# A nanobody against a Bacillaceae antibiotic biosynthesis monooxygenase

Target, an antibiotic biosynthesis monooxygenase from Bacillaceae (possibly one domain of it): MIRVVCKAKLKPGVNIEEYLEIAREVVLETRKEKGCIMYTLHEDINDPSILTTLEEWEDEESINQHNKSKHILRMVPELRKLRESTEINLYKEVK

Starting nanobody (VHH): QVQLQESGGGLVQAGGSLRLSCAASGNISSLYWIGWYRQAPGKEREFVAAITSNGSTDYADSVKGRFTISRDNAKNTVYLQMNSLKPEDTAVYYCASQYLDYWGQGTQVTVSS

Backbone model:
Amino acid sequence: MIRVVCKAKLKPGVNIEEYLEIAREVVLETRKEKGCIMYTLHEDINDPSILTTLEEWEDEESINQHNKSKHILRMVPELRKLRESTEINLYKEVK
Amino acid sequence: QVQLQESGGGLVQAGGSLRLSCAASGNISSLYWIGWYRQAPGKEREFVAAITSNGSTDYADSVKGRFTISRDNAKNTVYLQMNSLKPEDTAVYYCASQYLDYWGQGTQVTVSS
Repeated sequence: MIRVVCKAKLKPGVNIEEYLEIAREVVLETRKEKGCIMYTLHEDINDPSILTTLEEWEDEESINQHNKSKHILRMVPELRKLRESTEINLYKEVK
Repeated sequence: QVQLQESGGGLVQAGGSLRLSCAASGNISSLYWIGWYRQAPGKEREFVAAITSNGSTDYADSVKGRFTISRDNAKNTVYLQMNSLKPEDTAVYYCASQYLDYWGQGTQVTVSS
């Protein structure tokens, strides 16, 4: 199992609801992917312009298929226009 | 932020070879996946090949056996070796980071018959 934190900071003055409309569709399509265990969108409790997905994937191959998916290819460029920055970090549990 | 820059495109005759480079810079410590995509005129971008930080690779069926992706971690550069090129390989080639969040500007590959 691989856990992912994808933290996005939106540009100043961006319509957050415009971002959320696109991001919600990404969530819906991503949850249909065969290696996707969990994919959830969150707002930072202190800053609504910081939007983060918390994710669980079965393995690296599942994430490779996600990177190749049509919905990511189509929709992430639109999200990127609204983001000031993005940070994506992958984790495995230490037992 | 991550910056990606492609190089190595050009004009080549069918059956020839080219080597593309994708140089990564900026905040690259969390960069685990680099993929190559291509876009021919009037067509959608399509996946070509990808490599992970641990060396795992993936290829589109149309390029398997002809293209090889590799990584030089010391240079933060990913290479796409393209052999046995065909006119249908003509496209602008782009590299992209994981989740397709960052893209390079593209490099033109033209394969003449």

The target site combined a helical region, from Glu60 to Arg80, with strand residues including Val4, Glu55 and Ile88 to Leu90. The nanobody's CDR3 contacted both parts, flanked by CDR1 and CDR2, while its framework residues Tyr37, Phe47 and Trp103 lay against the helical side. Numbering is sequential along each chain and follows no antibody scheme.

All structures and binding outcomes here were predicted by computation, and none was measured. At each step, a script applied one or more swaps to the current lead, the best design up to that point.

## CDR3 between the helices and strands

Step 1 paired N54H in CDR2 with L100I in CDR3, and predicted binding was reduced. Asn54 had hydrogen-bonded to target Glu60, which histidine only grazed. Leu100 had rested against target Asn67, Ile72 and Leu73, whereas isoleucine, branching closer to the backbone, kept only Ile72. Either loss could have mattered, and neither swap was kept.

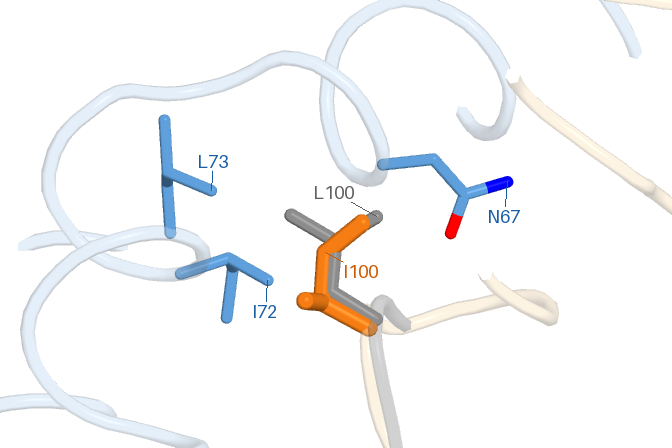
L100I beside target Asn67, Ile72 and Leu73, with the old side chain in gray, the new one in orange and target residues in blue. In every panel, a dashed line is a polar contact in that particular model; the text counts only contacts that most of the models share.

Step 2 combined Y99M, L100I and D101N, and the design ranked far worse. Tyr99 had hydrogen-bonded to target Glu55 and, through its backbone, to Asn67. Methionine lost those bonds despite new packing on target Trp57 and Ile63. Asn101 reduced the salt bridge with target Arg83 to a hydrogen bond. Ile100 retained the leucine's partners this time, so the lost polar contacts were plausible causes, though no swap was isolated.

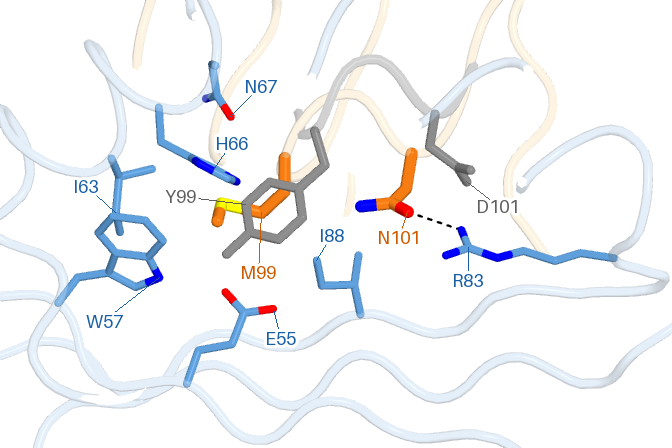
Y99M and D101N among target Glu55, Trp57, His66, Arg83 and Ile88.

In step 3, S30L, Y32L and Y99E made the modelled interaction much weaker. Leu30 gave up the serine's hydrogen bond to the backbone of target Ile88, although Leu32 added packing on target Ile2, Glu60 and Ile63. Glu99 hydrogen-bonded to target Tyr39 and His66, but left Ile88 and brought a negative charge near Glu55. The penalty could not be divided among the three swaps.

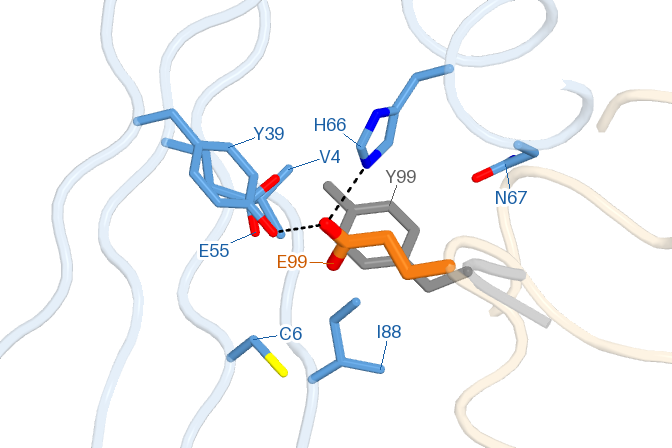
Y99E with target Tyr39, Glu55, His66, Asn67 and Ile88.

Step 4 tested Y99I alone, which was predicted to diminish binding greatly. The backbone hydrogen bond to target Asn67 and the packing on Ile88 survived, but contact with Glu55 and His66 disappeared. A short, branched, nonpolar side chain appeared poorly suited to reaching these polar groups in the pocket.

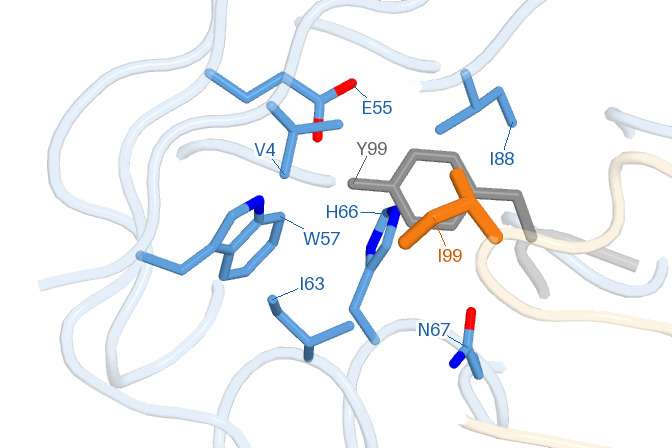
Y99I with target Glu55, His66, Asn67 and Ile88.

## CDR1 and the flanks of CDR3

Step 5 introduced S30R and Y102W, and the nanobody was predicted to bind more weakly. Arg30 traded the hydrogen bond to the backbone of target Ile88 for bonding and packing with Asn89. Position 102 only brushed the target with either ring. The small serine may have fitted the strand better, although the pairing left that uncertain.

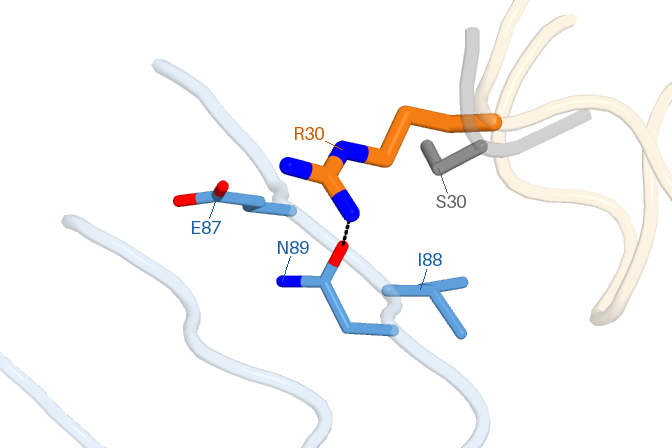
S30R next to target Glu87, Ile88 and Asn89.

Step 6, W33S with Q98T, ranked far worse. Trp33 had hydrogen-bonded to target Asn64 and leaned on Asn67, while Gln98 had touched target Ile88. With both side chains shortened, the nanobody could not be placed reliably on the target, so there were no new contacts to interpret.

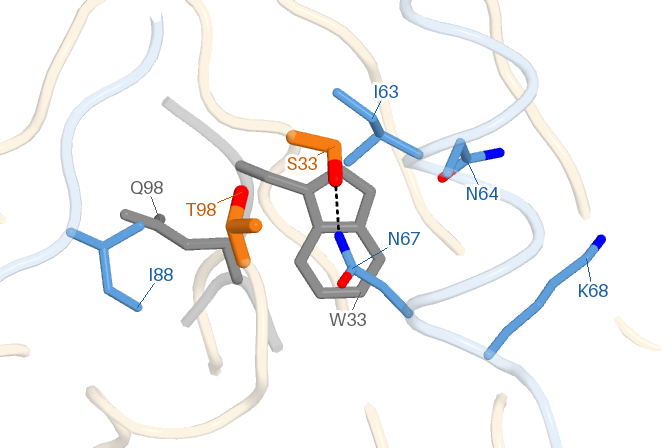
W33S and Q98T with target Asn64, Asn67 and Ile88.

Step 7 made the single swap L100F, and predicted binding fell sharply. The ring still met target Ile72 and Leu73 but lost Asn67, and the nanobody's Trp103 came away from target Leu73. Since both side chains are hydrophobic, shape was the likely problem: the larger, rigid ring may have disturbed neighbouring packing.

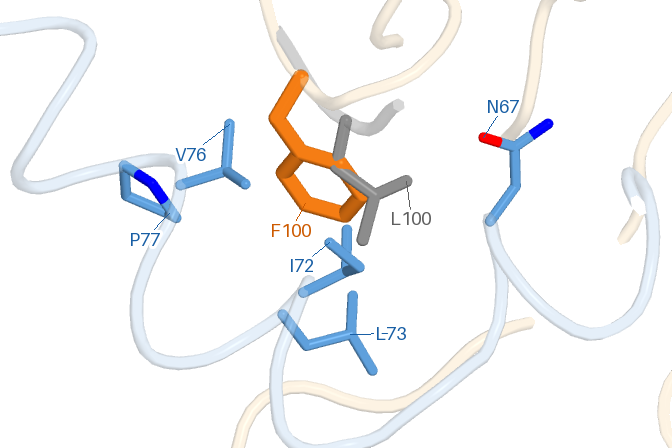
L100F against target Asn67, Ile72, Leu73, Val76 and Pro77.

Step 8 brought W33Y and D101S, leaving predicted binding essentially unchanged. Tyr33 stayed on target Asn67 without the hydrogen bond to Asn64. Ser101 still touched target Thr86, but lost the hydrogen bond to it and the salt bridge to Arg83. CDR2 also shed hydrogen bonds to target Glu60 and Asn64. The contacts did not explain why these losses cost so little. The starting design remained the current lead.

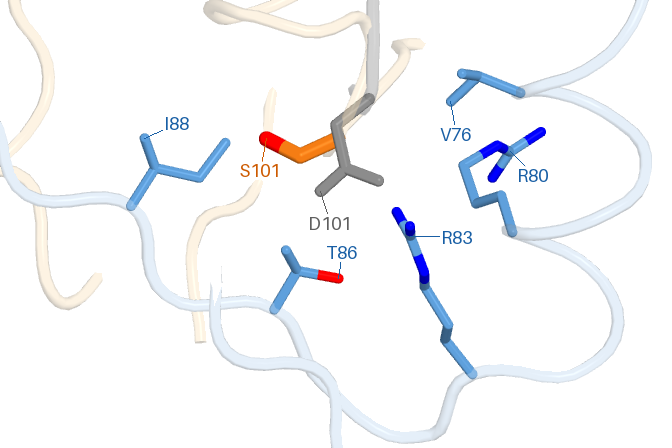
D101S near target Arg80, Arg83 and Thr86.

## Along the target strand at Ile88 to Leu90

Step 9 combined N54H with Q98M, and the modelled interaction got stronger. His54 again lost the hydrogen bond to target Glu60. Met98 kept the glutamine's contact with target Ile88 and extended to Leu90, while the nanobody's Tyr99 gained packing on target Asn67. A flexible, nonpolar side chain suits that aliphatic patch, making Q98M the likelier contributor, though it was not tested alone. Both swaps were carried forward.

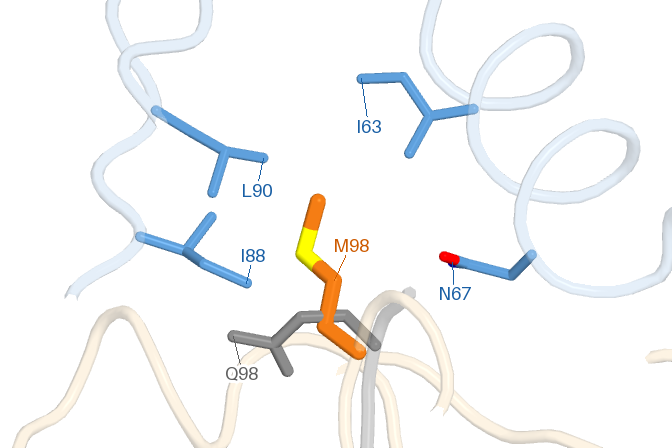
Q98M with target Ile63, Asn67, Ile88 and Leu90.

Step 10 applied S29K and M98L, and the result ranked worse than the current lead. Ser29 had been hydrogen-bonded to and packed against target Asn89, whereas lysine found no stable partner. Leu98 held target Ile88 but fell short of Leu90. Each swap thus removed some contact with the same strand.

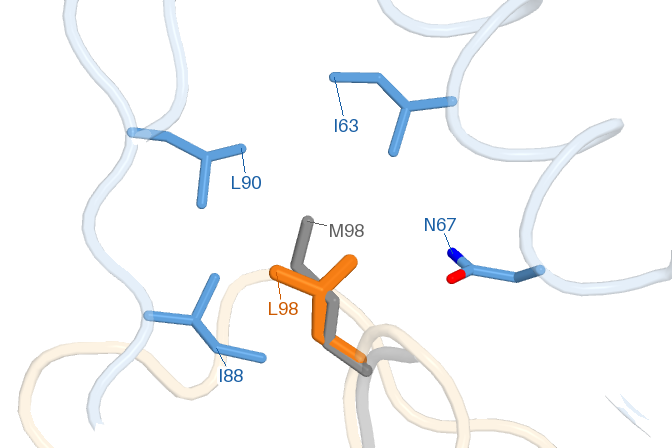
M98L facing target Ile63, Asn67, Ile88 and Leu90.

In step 11, S29V, Y32F and Y102E produced no appreciable change in predicted binding. Val29 lost the hydrogen bond to target Asn89. Phe32 lost the tyrosine's bond to target Glu60 but still lay on Glu60 and Leu90, and Glu102 formed a salt bridge with target Arg80. Gains and losses may have cancelled, and none of the swaps was kept.

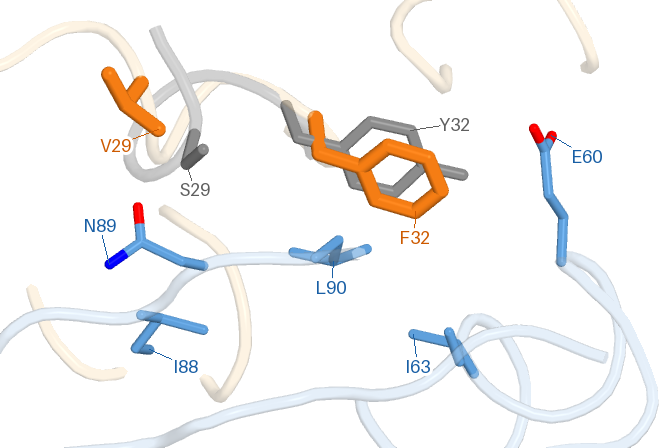
Y32F and S29V with target Glu60, Ile88, Asn89 and Leu90.

Step 12 paired N27E with M98L and ranked about the same, so the current lead stood. Glu27 sat near the like charge of target Glu87, and Leu98 again lost target Leu90. Because M98L was tolerated here, S29K became the likelier cause of the decline in step 10. The result also suggested that reaching target Leu90 was not essential for position 98.

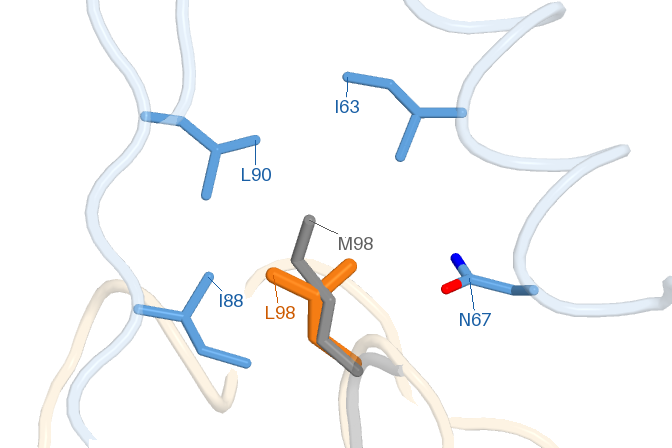
M98L alongside target Ile63, Asn67, Ile88 and Leu90.

## The Glu55 pocket and the neighbouring strand

Step 13 changed CDR3 with Y99E, D101E and Y102W, and the design was predicted to bind more tightly. Glu99 kept target His66, Ile88 and the backbone bond to Asn67, but lost Val4, Cys6 and the bond to Glu55, whose like charge lay close by. The longer Glu101 preserved the salt bridge to target Arg83 and added packing on Arg80. Trp102 lay on target Thr86 and Ile88, where tyrosine had instead touched Arg80. In CDR1, Asn27 and Ser30 gained hydrogen bonds to target Asn89 and the Ile88 backbone, respectively.

All three swaps entered the current lead. Broader contact along the strand may have driven the gain, but no swap could be credited separately. Y99E, part of the large decline in step 3, was evidently acceptable in this setting.

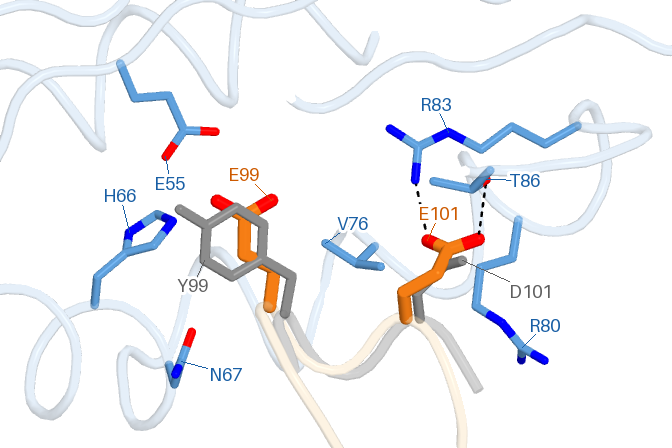
Y99E and D101E with target Glu55, His66, Arg80, Arg83 and Thr86.

Step 14 combined S29K with the reversion E99Y, which reduced predicted binding. Tyr99 filled the pocket again, touching target Val4 and Cys6 and hydrogen-bonding to Glu55 and Trp57. Lys29, however, lost the serine's bond to the backbone of target Leu90, and the nanobody's Asn27 let go of target Asn89. As in step 10, the lysine was suspect, so this did not establish that glutamate outperformed tyrosine at position 99.

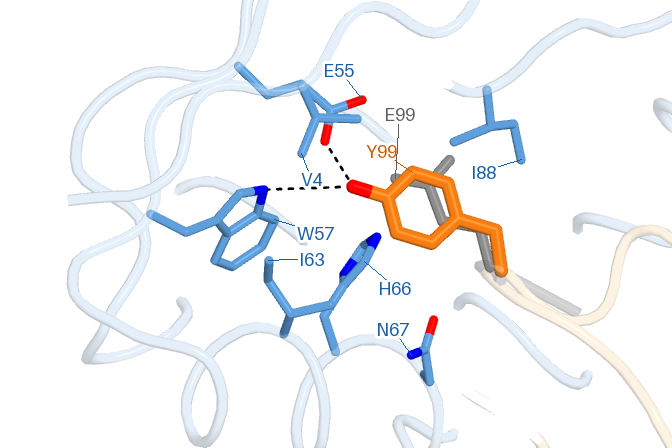
E99Y among target Val4, Glu55, Trp57, His66 and Ile88.

With S29Y alone in step 15, the modelled interaction got weaker. Tyrosine still touched target Asn89 but lacked the hydrogen bond to the Leu90 backbone. New packing elsewhere, on target Glu60 and Val4, did not compensate. Serine probably placed its hydroxyl close to the strand in a way the bulky ring could not.

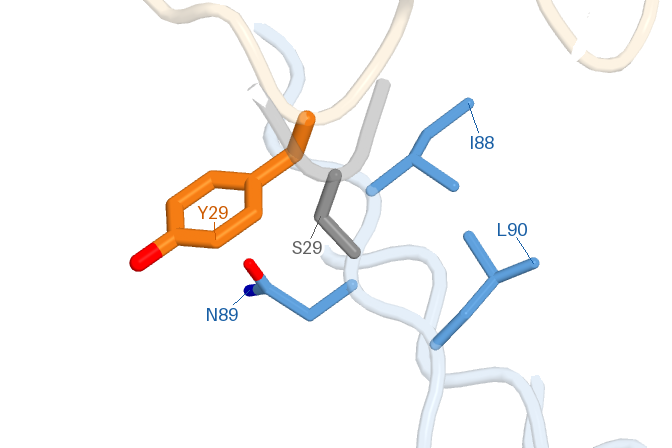
S29Y beside target Ile88, Asn89 and Leu90.

## Around target Glu60 and Ile63

Step 16 tested Y32F alone, and it was predicted to boost binding. Removing the hydroxyl cost a hydrogen bond to target Glu60, but the ring stayed on Glu60 and Leu90, and the nanobody's Thr52 now bonded to that glutamate. A less polar ring may have suited this partly hydrophobic spot while the carboxylate found another partner. The swap was kept, and it suggested that the accompanying swaps in step 11 might have masked a benefit.

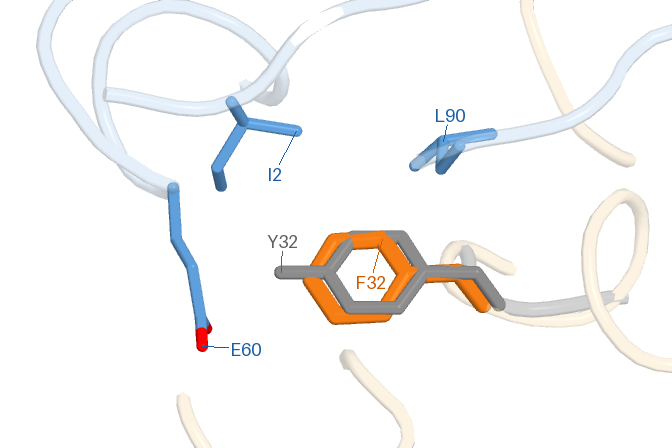
Y32F with target Ile2, Glu60 and Leu90.

Step 17 introduced M98Y, and predicted binding stayed about level. Tyr98 retained the methionine's partners, added target Val4 and Asn67, and hydrogen-bonded to Glu55 and Trp57. Elsewhere, the nanobody's Gln1, Tyr37 and Asp58 lost packing on target Ser85, Leu73 and Lys68, respectively. A fuller pocket may have been offset by a looser rim, and methionine stayed in the current lead.

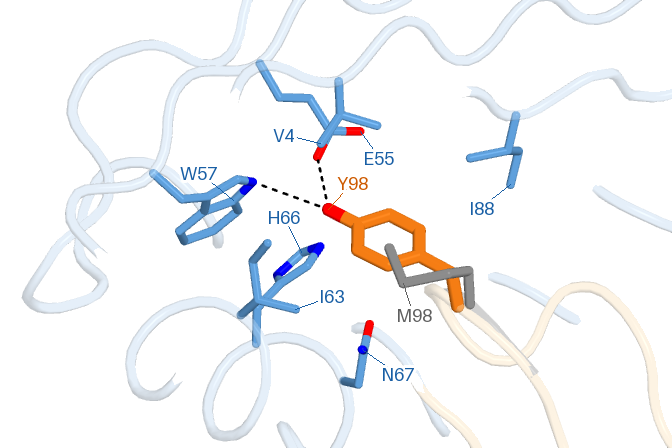
M98Y among target Val4, Glu55, Trp57, Ile63 and Ile88.

## The helical face and the Arg83 loop

Step 18 paired H54T with L100P and ranked far worse. His54 had by then been hydrogen-bonding to and packing on target Glu60, and threonine kept the bond. Pro100 lost the leucine's hold on target Ile72 and Leu73, and the neighbouring Glu99 came off target Ile88. Proline, which also constrains the loop backbone, was the more probable cause, although it was not isolated.

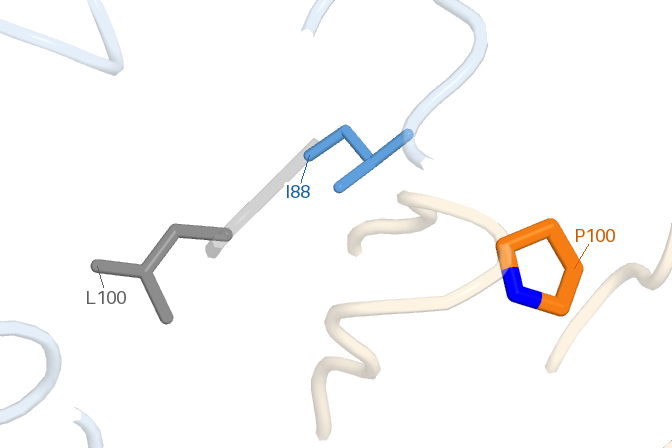
L100P near target Ile88, with the old binder laid onto the new pose.

Step 19 made the single swap E101A, and the nanobody was predicted to bind much more weakly. Alanine touched target Thr86 and Ile88, but the salt bridge to Arg83 and the hydrogen bonds to Arg80 and Thr86 were gone. That polar network appeared important in this design. Serine had been tolerated alongside W33Y in step 8, however, so the need for a charge may have depended on the surrounding sequence.

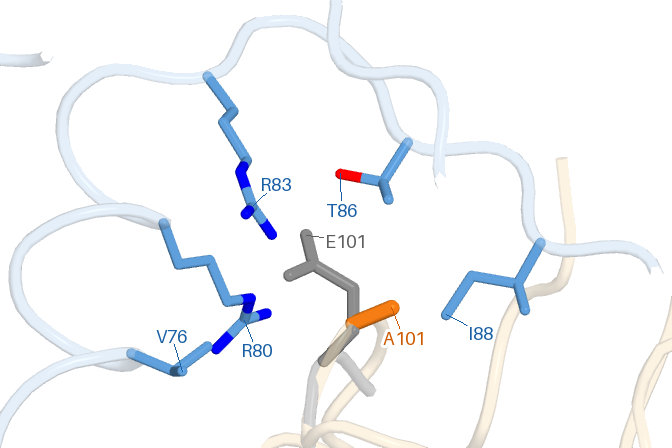
E101A with target Arg80, Arg83, Thr86 and Ile88.

## The whole interface

The best design was the one from step 16. It carried Y32F, N54H, Q98M, Y99E, D101E and Y102W, ranked far better than the start and had a confidently predicted interface.

Final nanobody: QVQLQESGGGLVQAGGSLRLSCAASGNISSLFWIGWYRQAPGKEREFVAAITSHGSTDYADSVKGRFTISRDNAKNTVYLQMNSLKPEDTAVYYCASMELEWWGQGTQVTVSS

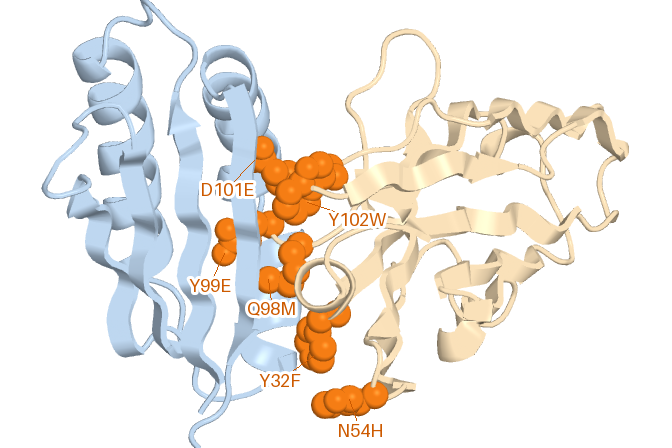
The final complex, with the target in pale blue, the binder in pale orange and side chains that differ from the start as orange spheres.

The predictions favored a CDR3 that engaged the helices and strands together. Binder position 100 did best with leucine against target Ile72 and Leu73, and position 101 with an acidic side chain near target Arg80, Arg83 and Thr86. Position 99 accepted tyrosine or, alongside Glu101 and Trp102, glutamate, both of which offered a polar end and enough reach for target His66. Position 98 was more permissive, with methionine, leucine and tyrosine all able to cover target Ile88.

In CDR1, the predictions favored small serines at 29 and 30 for hydrogen bonds to the target strand's backbone, phenylalanine at 32 and, less certainly, an aromatic residue at 33. Single swaps argued against tyrosine at binder position 29, isoleucine at 99, phenylalanine at 100 and alanine at 101. Combined swaps gave more tentative grounds to avoid lysine at 29, larger side chains at 30, methionine at 99, isoleucine or proline at 100, and shortening 33 and 98 together.